# Mutating a minibinder against ribosomal protein uL18

The target is large ribosomal subunit protein uL18 from Campylobacter jejuni subsp. doylei.

Target sequence: MRANVLKRKLTLRIKRKKRIRAKISGCENFPRISVFKSNRTLYIQAIDDVKAVTLAAVDGRKLGVKANKEGAKKIAAEFAKTLKAKKIEQAVFDRNGYVYHGVIAVLAESLRENGIRL

Starting binder: SEEEEYARNLVRAMKFYDEYGNRYIKAKEEGDEEELAAMSKEALLRMVRRLIKLAEEWLEENPDDDSEDTRKIREYLRKMRKFERYLESQ

Modelled complex:
């Protein structure tokens, strides 16, 4: 292989890597909303699964909420405010194995009421 | 490497949404309206199309890669395309 051809091939390979890195994106504007419910509190996060990053999260302990319907409404309102500030207006809701009922359903419904398309 | 980690994460995301899609199809077939209330056809279709695009871009940029992750990306791409067609028919 001539030296000029090899150098050109290496340069093209480097340019492809830079383009891939510049295009490394995930689902930043369309995350997965994952919920966690303990006996005492709620935790909610928005995840970009492809970049493996948490885009936003609200810890119910820090809000002083309990794992009940009123706590779900409160954490959903705070979380929706955070998402909208990041220009995130829609998500896939992940019930994280919990039955879609009671507190979990109120959480999702409250997100919708606060302008997040689920 | 950073590229290898990206491929691994893409596989994990595609796997998750393949499993989520199976839940959606099952809920539709069984008329499980409570389960369906947790889901949105529109949201799933957007996510599936996004994953298809990312998988296609990975394969285009890595045509000679025969790693396990790339083989899984090809497999899940076929499943995502089938699921996309299912959602469009609903």
């Amino acid at each position: 292989m001539r030296a000029n051809v090899l150098k050109r091939k290496l340069t093209l390979r480097i340019k492809r890597k830079k383009r891939i890195r510049a295009k490394i994106s995930g689902c930043e504007n369309f995350p997965r909303i994952s919920v966690f419910k303990s006996n005492r509190t709620l935790y909610i996060q928005a995840i970009d699964d492809v970049k493996a990053v948490t885009l936003a999260a609200v810890d119910g302990r820090k809000l002083g909420v309990k794992a009940n319907k009123e706590g779900a409404k409160k954490i959903a309102a705070e979380f929706a405010k955070t998402l909208k500030a990041k220009k995130i207006e829609q998500a896939v809701f992940d019930r994280n194995g919990y039955v879609y009922h009671g507190v979990i359903a109120v959480l999702a419904e409250s997100l919708r009421e606060n302008g997040i398309r689920l | 490497s950073e590229e290898e980690e990206y491929a691994r994460n893409l596989v994990r995301a595609m796997k998750f949404y393949d499993e989520y899609g199976n839940r959606y199809i099952k809920a539709k077939e069984e008329g499980d309206e409570e389960e369906l209330a947790a889901m949105s056809k529109e949201a799933l279709l957007r996510m599936v199309r996004r994953l298809i695009k990312l998988a296609e871009e990975w394969l285009e940029e890595n045509p000679d890669d025969d790693s396990e992750d790339t083989r899984k990306i090809r497999e899940y791409l076929r499943k995502m395309r089938k699921f996309e067609r299912y959602l469009e028919s609903q």

Every structure here, and every verdict on whether binding rises, falls or holds, is computed rather than measured.

## Asn9→Trp and Glu61→His

If I introduce Asn9→Trp and Glu61→His into the binder, does predicted binding go down? Yes, it drops sharply. Asn9 originally rests against target Val50, and Glu61 against target Ile20. The mutant cannot be placed reliably on the target, so there are no new contacts to tell us which mutation hurts. The starting design remains the incumbent, our best so far.

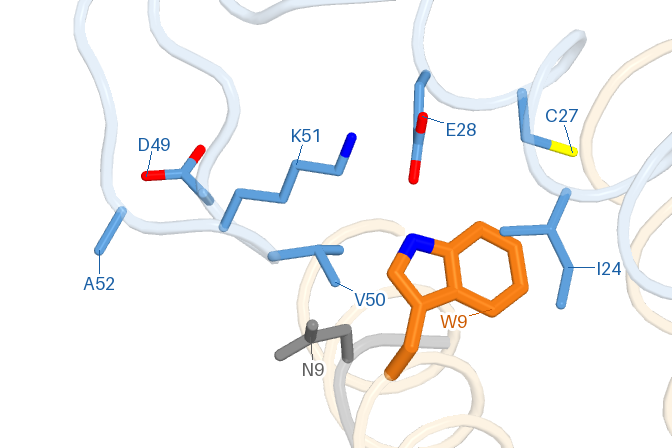
Asn9→Trp near target Ile24, Asp49 and Val50, with the old side chain gray, the new one orange and target residues blue. Each close-up shows one of several predicted models, with close polar atoms joined by dashes; the text follows the consensus of the predictions, so the two can differ.

## Glu57→Arg

Is Glu57→Arg a neutral change as far as predicted binding goes? Yes, roughly neutral. Glu57 has no consistent partner in this design, while arginine reaches target Ala22. That contact apparently adds little, and the incumbent stays.

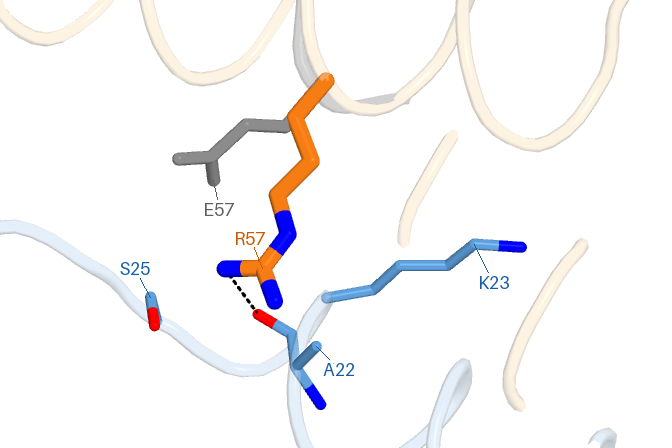
Glu57→Arg beside target Ala22, Lys23 and Ser25.

## Arg23→Ser and Ala43→Gln

True or false: the design with Arg23→Ser and Ala43→Gln is predicted to bind less tightly than the incumbent. True, far less tightly. Serine removes a positive charge near target Arg95, which sounds helpful. But Ala43 grazes target Phe30, Ala91, Val92 and Leu118, a greasy patch where a larger, polar glutamine may fit poorly. With no dependable model of the new complex, either mutation could be responsible.

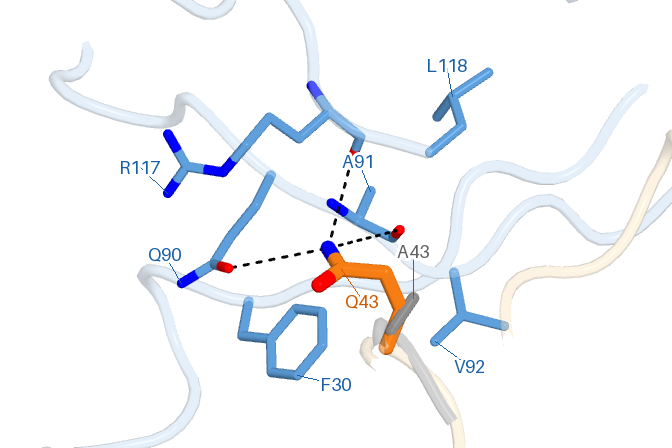
Ala43→Gln among target Phe30, Ala91, Val92 and Leu118.

## Glu5→Lys and Arg46→Leu

So if I introduce Glu5→Lys and Arg46→Leu, does modelled binding go down? No, it goes up, and both mutations carry forward. Binder position 5 has no lasting target contact either way. Arg46 lies against target Phe30 and Gln90; leucine keeps only Phe30, and binder Met47 loses target Cys27. A hydrophobic side chain may suit the aromatic ring better, though we cannot divide the credit between the mutations.

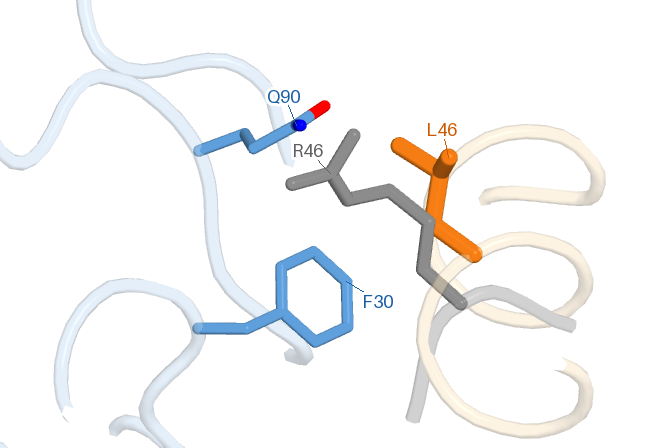
Arg46→Leu beside target Phe30 and Gln90.

## Leu10→Arg and Glu34→Asp

Is Leu10→Arg with Glu34→Asp neutral for predicted binding? No, it is strongly detrimental. Arginine skims target Val50, just as leucine does. The shorter aspartate still brushes target Tyr100 but no longer His101, and binder Tyr17 even gains a hydrogen bond to target Asp49. These small shifts do not explain so large a loss.

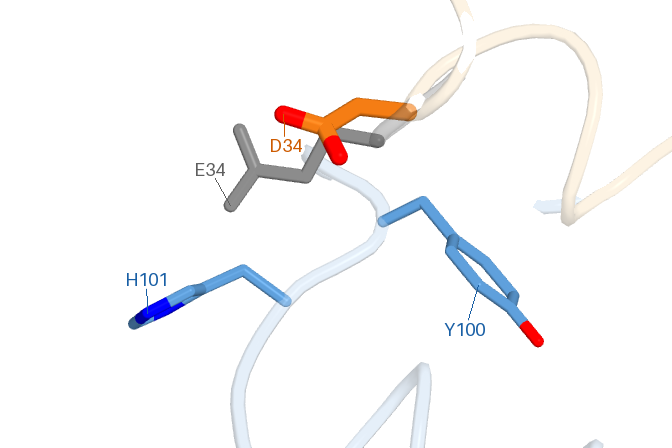
Glu34→Asp near target Tyr100 and His101.

## Phe16→Lys

True or false: Phe16→Lys loosens the incumbent's predicted grip. True, and by a wide margin. Phe16 lies against target Arg32 and Asp94, whereas the lysine design finds no convincing position. You might expect lysine to pair with the aspartate, but it also brings positive charge toward the arginine and gives up a broad ring, which this surface seems to prefer.

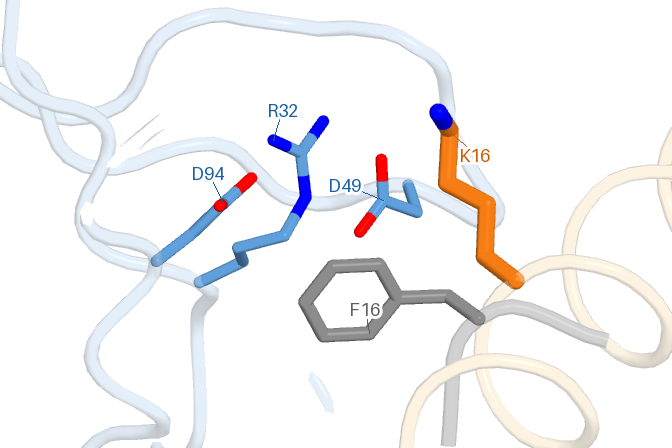
Phe16→Lys with target Arg32, Asp49 and Asp94.

## Leu10→Trp and Ala43→Tyr

If I bring in Leu10→Trp and Ala43→Tyr, does computed binding fall? Yes, steeply. Leu10 only just reaches target Val50, and Ala43 lightly meets target Phe30, Ala91 and Val92. With both large rings present, the binder's placement becomes uncertain. Crowding at either site is plausible, since a light contact need not mean spare room.

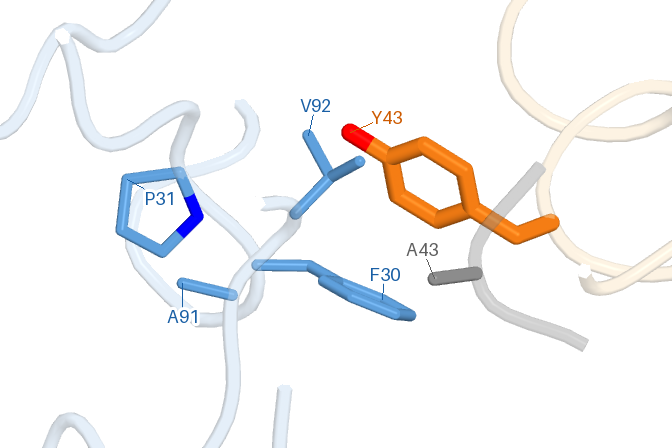
Ala43→Tyr among target Phe30, Pro31, Ala91 and Val92.

## Ala38→Gly

Is Ala38→Gly a neutral change? No, it benefits predicted binding, and this design becomes the incumbent. Alanine presses on target Tyr100, while glycine merely brushes target Phe93, Tyr100 and Arg112. Meanwhile binder Met47 gains packing against target Val92. Removing a methyl group may let the neighbouring surfaces settle together.

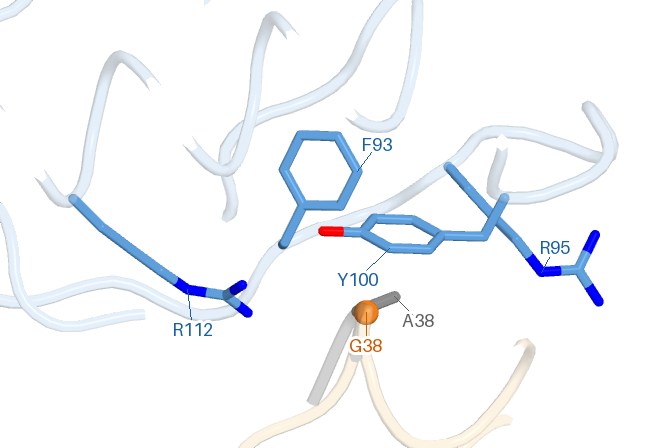
Ala38→Gly near target Phe93, Tyr100 and Arg112.

## Arg50→Glu and Asp69→Asn

True or false: with Arg50→Glu and Asp69→Asn, expected binding is weaker than the incumbent's. True, much weaker. Arg50 hydrogen-bonds to the backbone of target Glu28, lies against Phe30 and Val50, and forms a salt bridge with Asp48. Glutamate manages only a faint touch on target Gly26 and Cys27. Binder Glu3 and Glu57 lose contacts too, although Met47 regains target Cys27. Binder position 69 has no regular partner before or after.

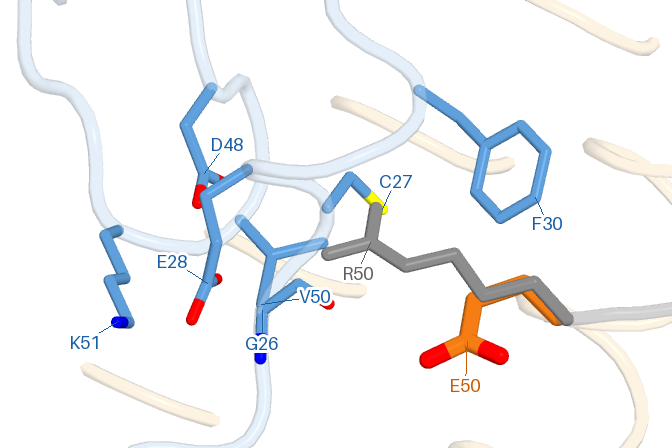
Arg50→Glu with target Glu28, Phe30, Asp48 and Val50.

## Arg50→Glu alone

So if I introduce only Arg50→Glu, does predicted binding go down? Yes, it drops, though less severely. The arginine's network again disappears, as does the salt bridge from binder Glu57 to target Lys23. New contacts, including a hydrogen bond from binder Asn9 to the backbone of target Val50, do not compensate. A negative charge probably sits poorly near target Asp48. Asp69→Asn seems to add damage in the previous design, for reasons the contacts leave unclear.

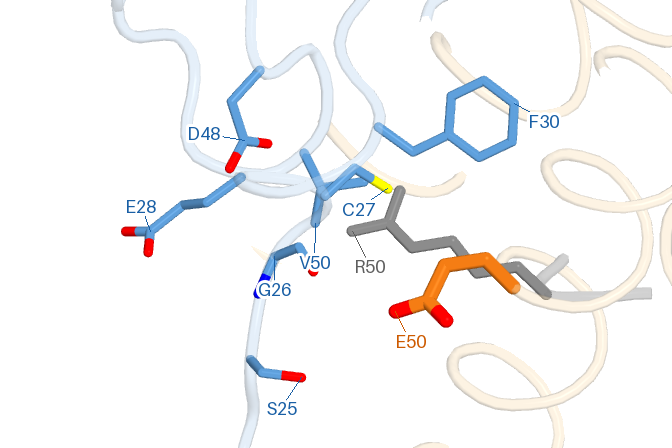
Arg50→Glu near target Gly26, Cys27, Glu28 and Asp48.

## Asn22→Lys and Arg50→Glu

Is pairing Asn22→Lys with Arg50→Glu neutral against the incumbent? No, it is detrimental to modelled binding. Neither side chain at binder position 22 engages the target steadily, and Glu50 forfeits the same network. The result resembles Arg50→Glu alone, suggesting that the charge reversal accounts for the loss.

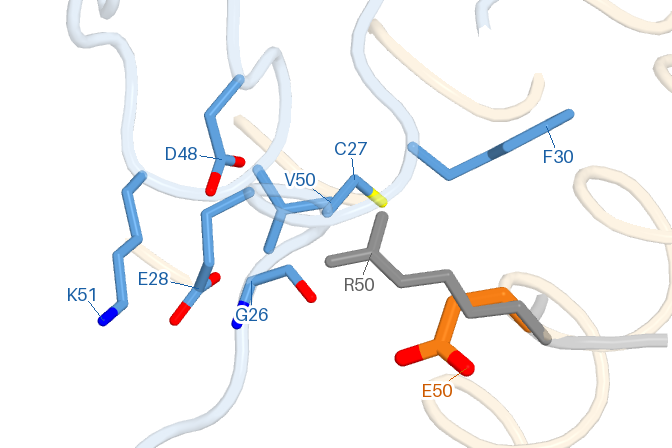
Arg50→Glu beside target Glu28, Phe30, Asp48 and Lys51.

## Tyr20→Phe

True or false: the Tyr20→Phe design is predicted to bind less tightly than the incumbent. True, far less tightly. Both rings rest on target Val92, but only tyrosine has the hydroxyl to hydrogen-bond with the backbone of target Phe93. Elsewhere, binder Tyr6 loses target Val50 while binder Ala13 picks up target Asp49. Because hydrogen bonds are directional, this one likely helps align the whole helix.

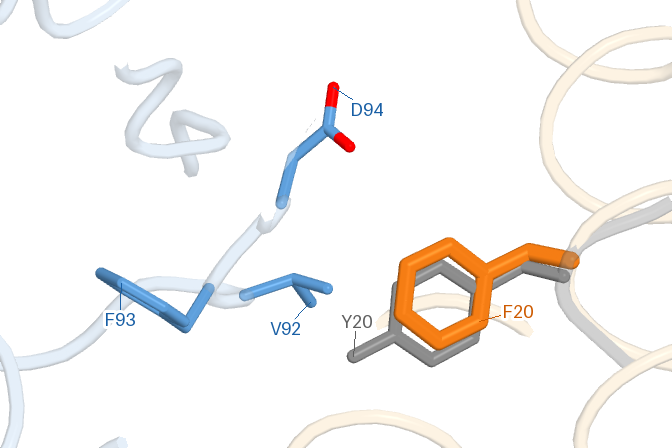
Tyr20→Phe alongside target Val92, Phe93 and Asp94.

## Gly38→Asn

If I introduce Gly38→Asn, does predicted binding suffer? Yes, greatly. Glycine sits close to target Phe93, Tyr100 and Arg112, and the asparagine design yields no trustworthy complex. Glycine beats alanine, and asparagine falls far behind, so space here appears to be scarce.

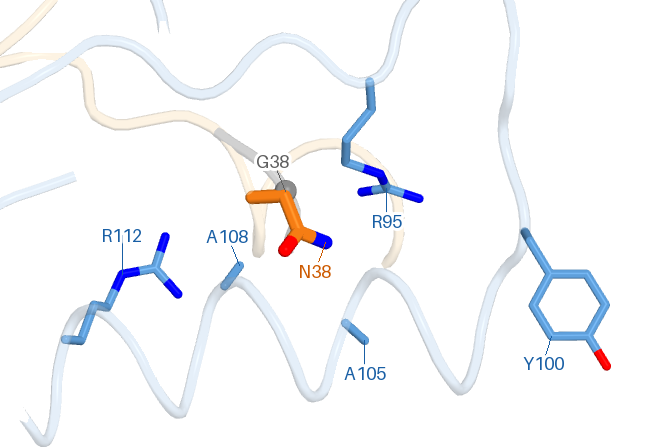
Gly38→Asn near target Arg95, Tyr100 and Arg112.

## Arg23→Lys and Leu46→Phe

Are Arg23→Lys and Leu46→Phe together neutral for computed binding? No, they are highly detrimental. Lysine preserves the charge that sits near target Arg95, and phenylalanine is hydrophobic like the leucine against target Phe30, yet no reliable arrangement emerges. Shape may matter at either position, and this pair cannot tell us which.

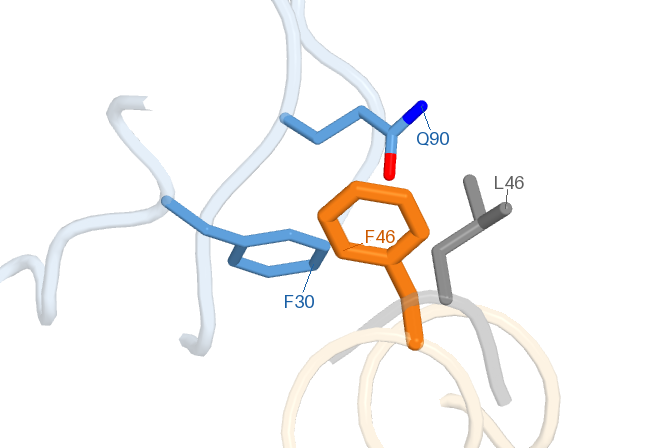
Leu46→Phe beside target Phe30 and Gln90.

## Leu54→Asn and Glu61→Asn

True or false: Leu54→Asn with Glu61→Asn weakens predicted binding. True, severely. In the incumbent, Leu54 nestles against target Lys23 and Val50, while Glu61 contacts target Arg16 and forms a salt bridge with Arg19. The mutant's position is unresolved, but asparagine supplies neither a greasy surface nor a negative charge, and either loss could matter.

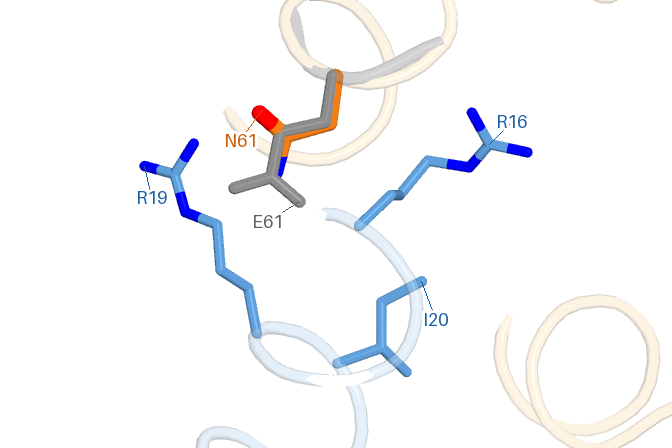
Glu61→Asn, laid onto the earlier design's pose, with target Arg16, Arg19 and Ile20.

## Leu10→Lys

So if I introduce Leu10→Lys, does expected binding go down? Yes, it plunges. Leucine's glancing contact with target Val50 hardly explains this, and the mutant has no well-defined placement to inspect. The arginine and tryptophan designs also fare badly, albeit with second mutations. Perhaps leucine's size and greasiness support the binder's own fold.

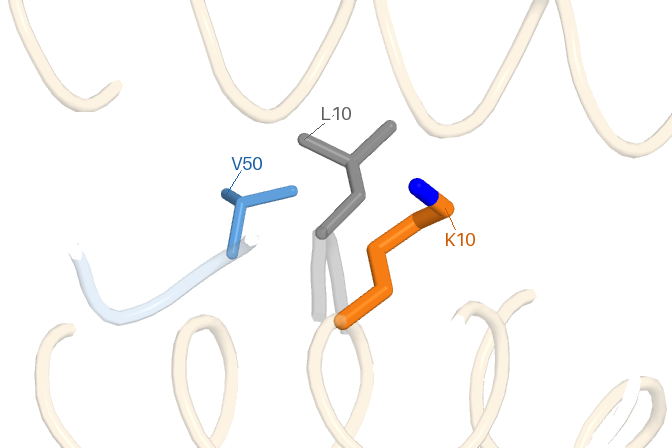
Leu10→Lys near target Val50.

## Asn22→Lys and Val48→Thr

Is Asn22→Lys with Val48→Thr neutral as far as predicted binding goes? No, it is beneficial, and both mutations are kept. Neither position holds a steady target contact before or after, and binder Asn9 loses its packing on target Val50. The contacts therefore leave the gain unexplained, and neither mutation is tested alone.

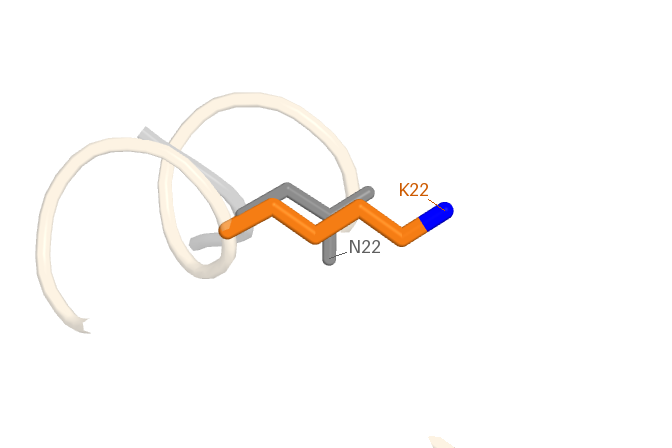
Asn22→Lys, with no target residue close enough to be drawn.

## What this target wants from a binder

The best design overall carries Glu5→Lys, Asn22→Lys, Ala38→Gly, Arg46→Leu and Val48→Thr. Its interface is modelled with confidence, and its predicted binding is far better than the starting design's.

Final binder: SEEEKYARNLVRAMKFYDEYGKRYIKAKEEGDEEELAGMSKEALLLMTRRLIKLAEEWLEENPDDDSEDTRKIREYLRKMRKFERYLESQ

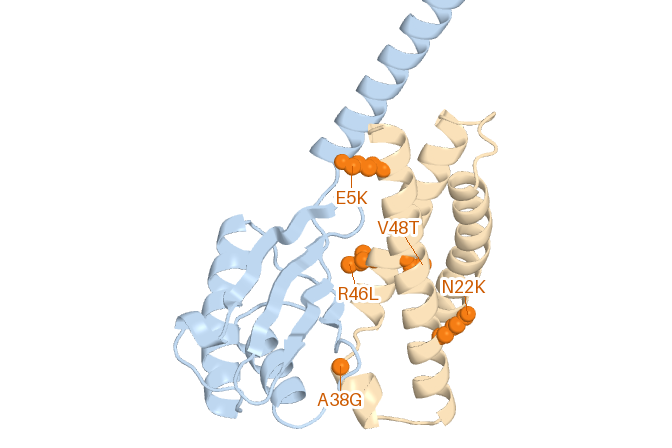
The whole final complex, with the target pale blue, the binder pale orange and side chains that differ from the start as orange spheres.

The predictions favor aromatic side chains along the binder's first helix: Phe16 against target Arg32 and Asp94, and Tyr17 and Tyr20 against target Val92, with Tyr20 also bonding to the target backbone. On the third helix, hydrophobic Leu44, Leu46, Met47 and Leu54 together cover target Phe30, Val50 and Val92.

They also favor complementary charges. Binder Arg50 pairs with target Asp48, while binder Glu35, Glu57 and Glu61 meet target Arg95, Lys23 and Arg19 respectively, although position 57 tolerates arginine in the starting design. At binder position 38, beside target Tyr100, glycine does best of the residues tried.

The predictions argue against reversing the binder's charge at position 50, removing the hydroxyl at 20, enlarging 38, or placing lysine at 10 or 16. Larger side chains at 43, replacements for Arg23, and asparagine at 54 or 61 also look risky, though that evidence comes only from paired mutations.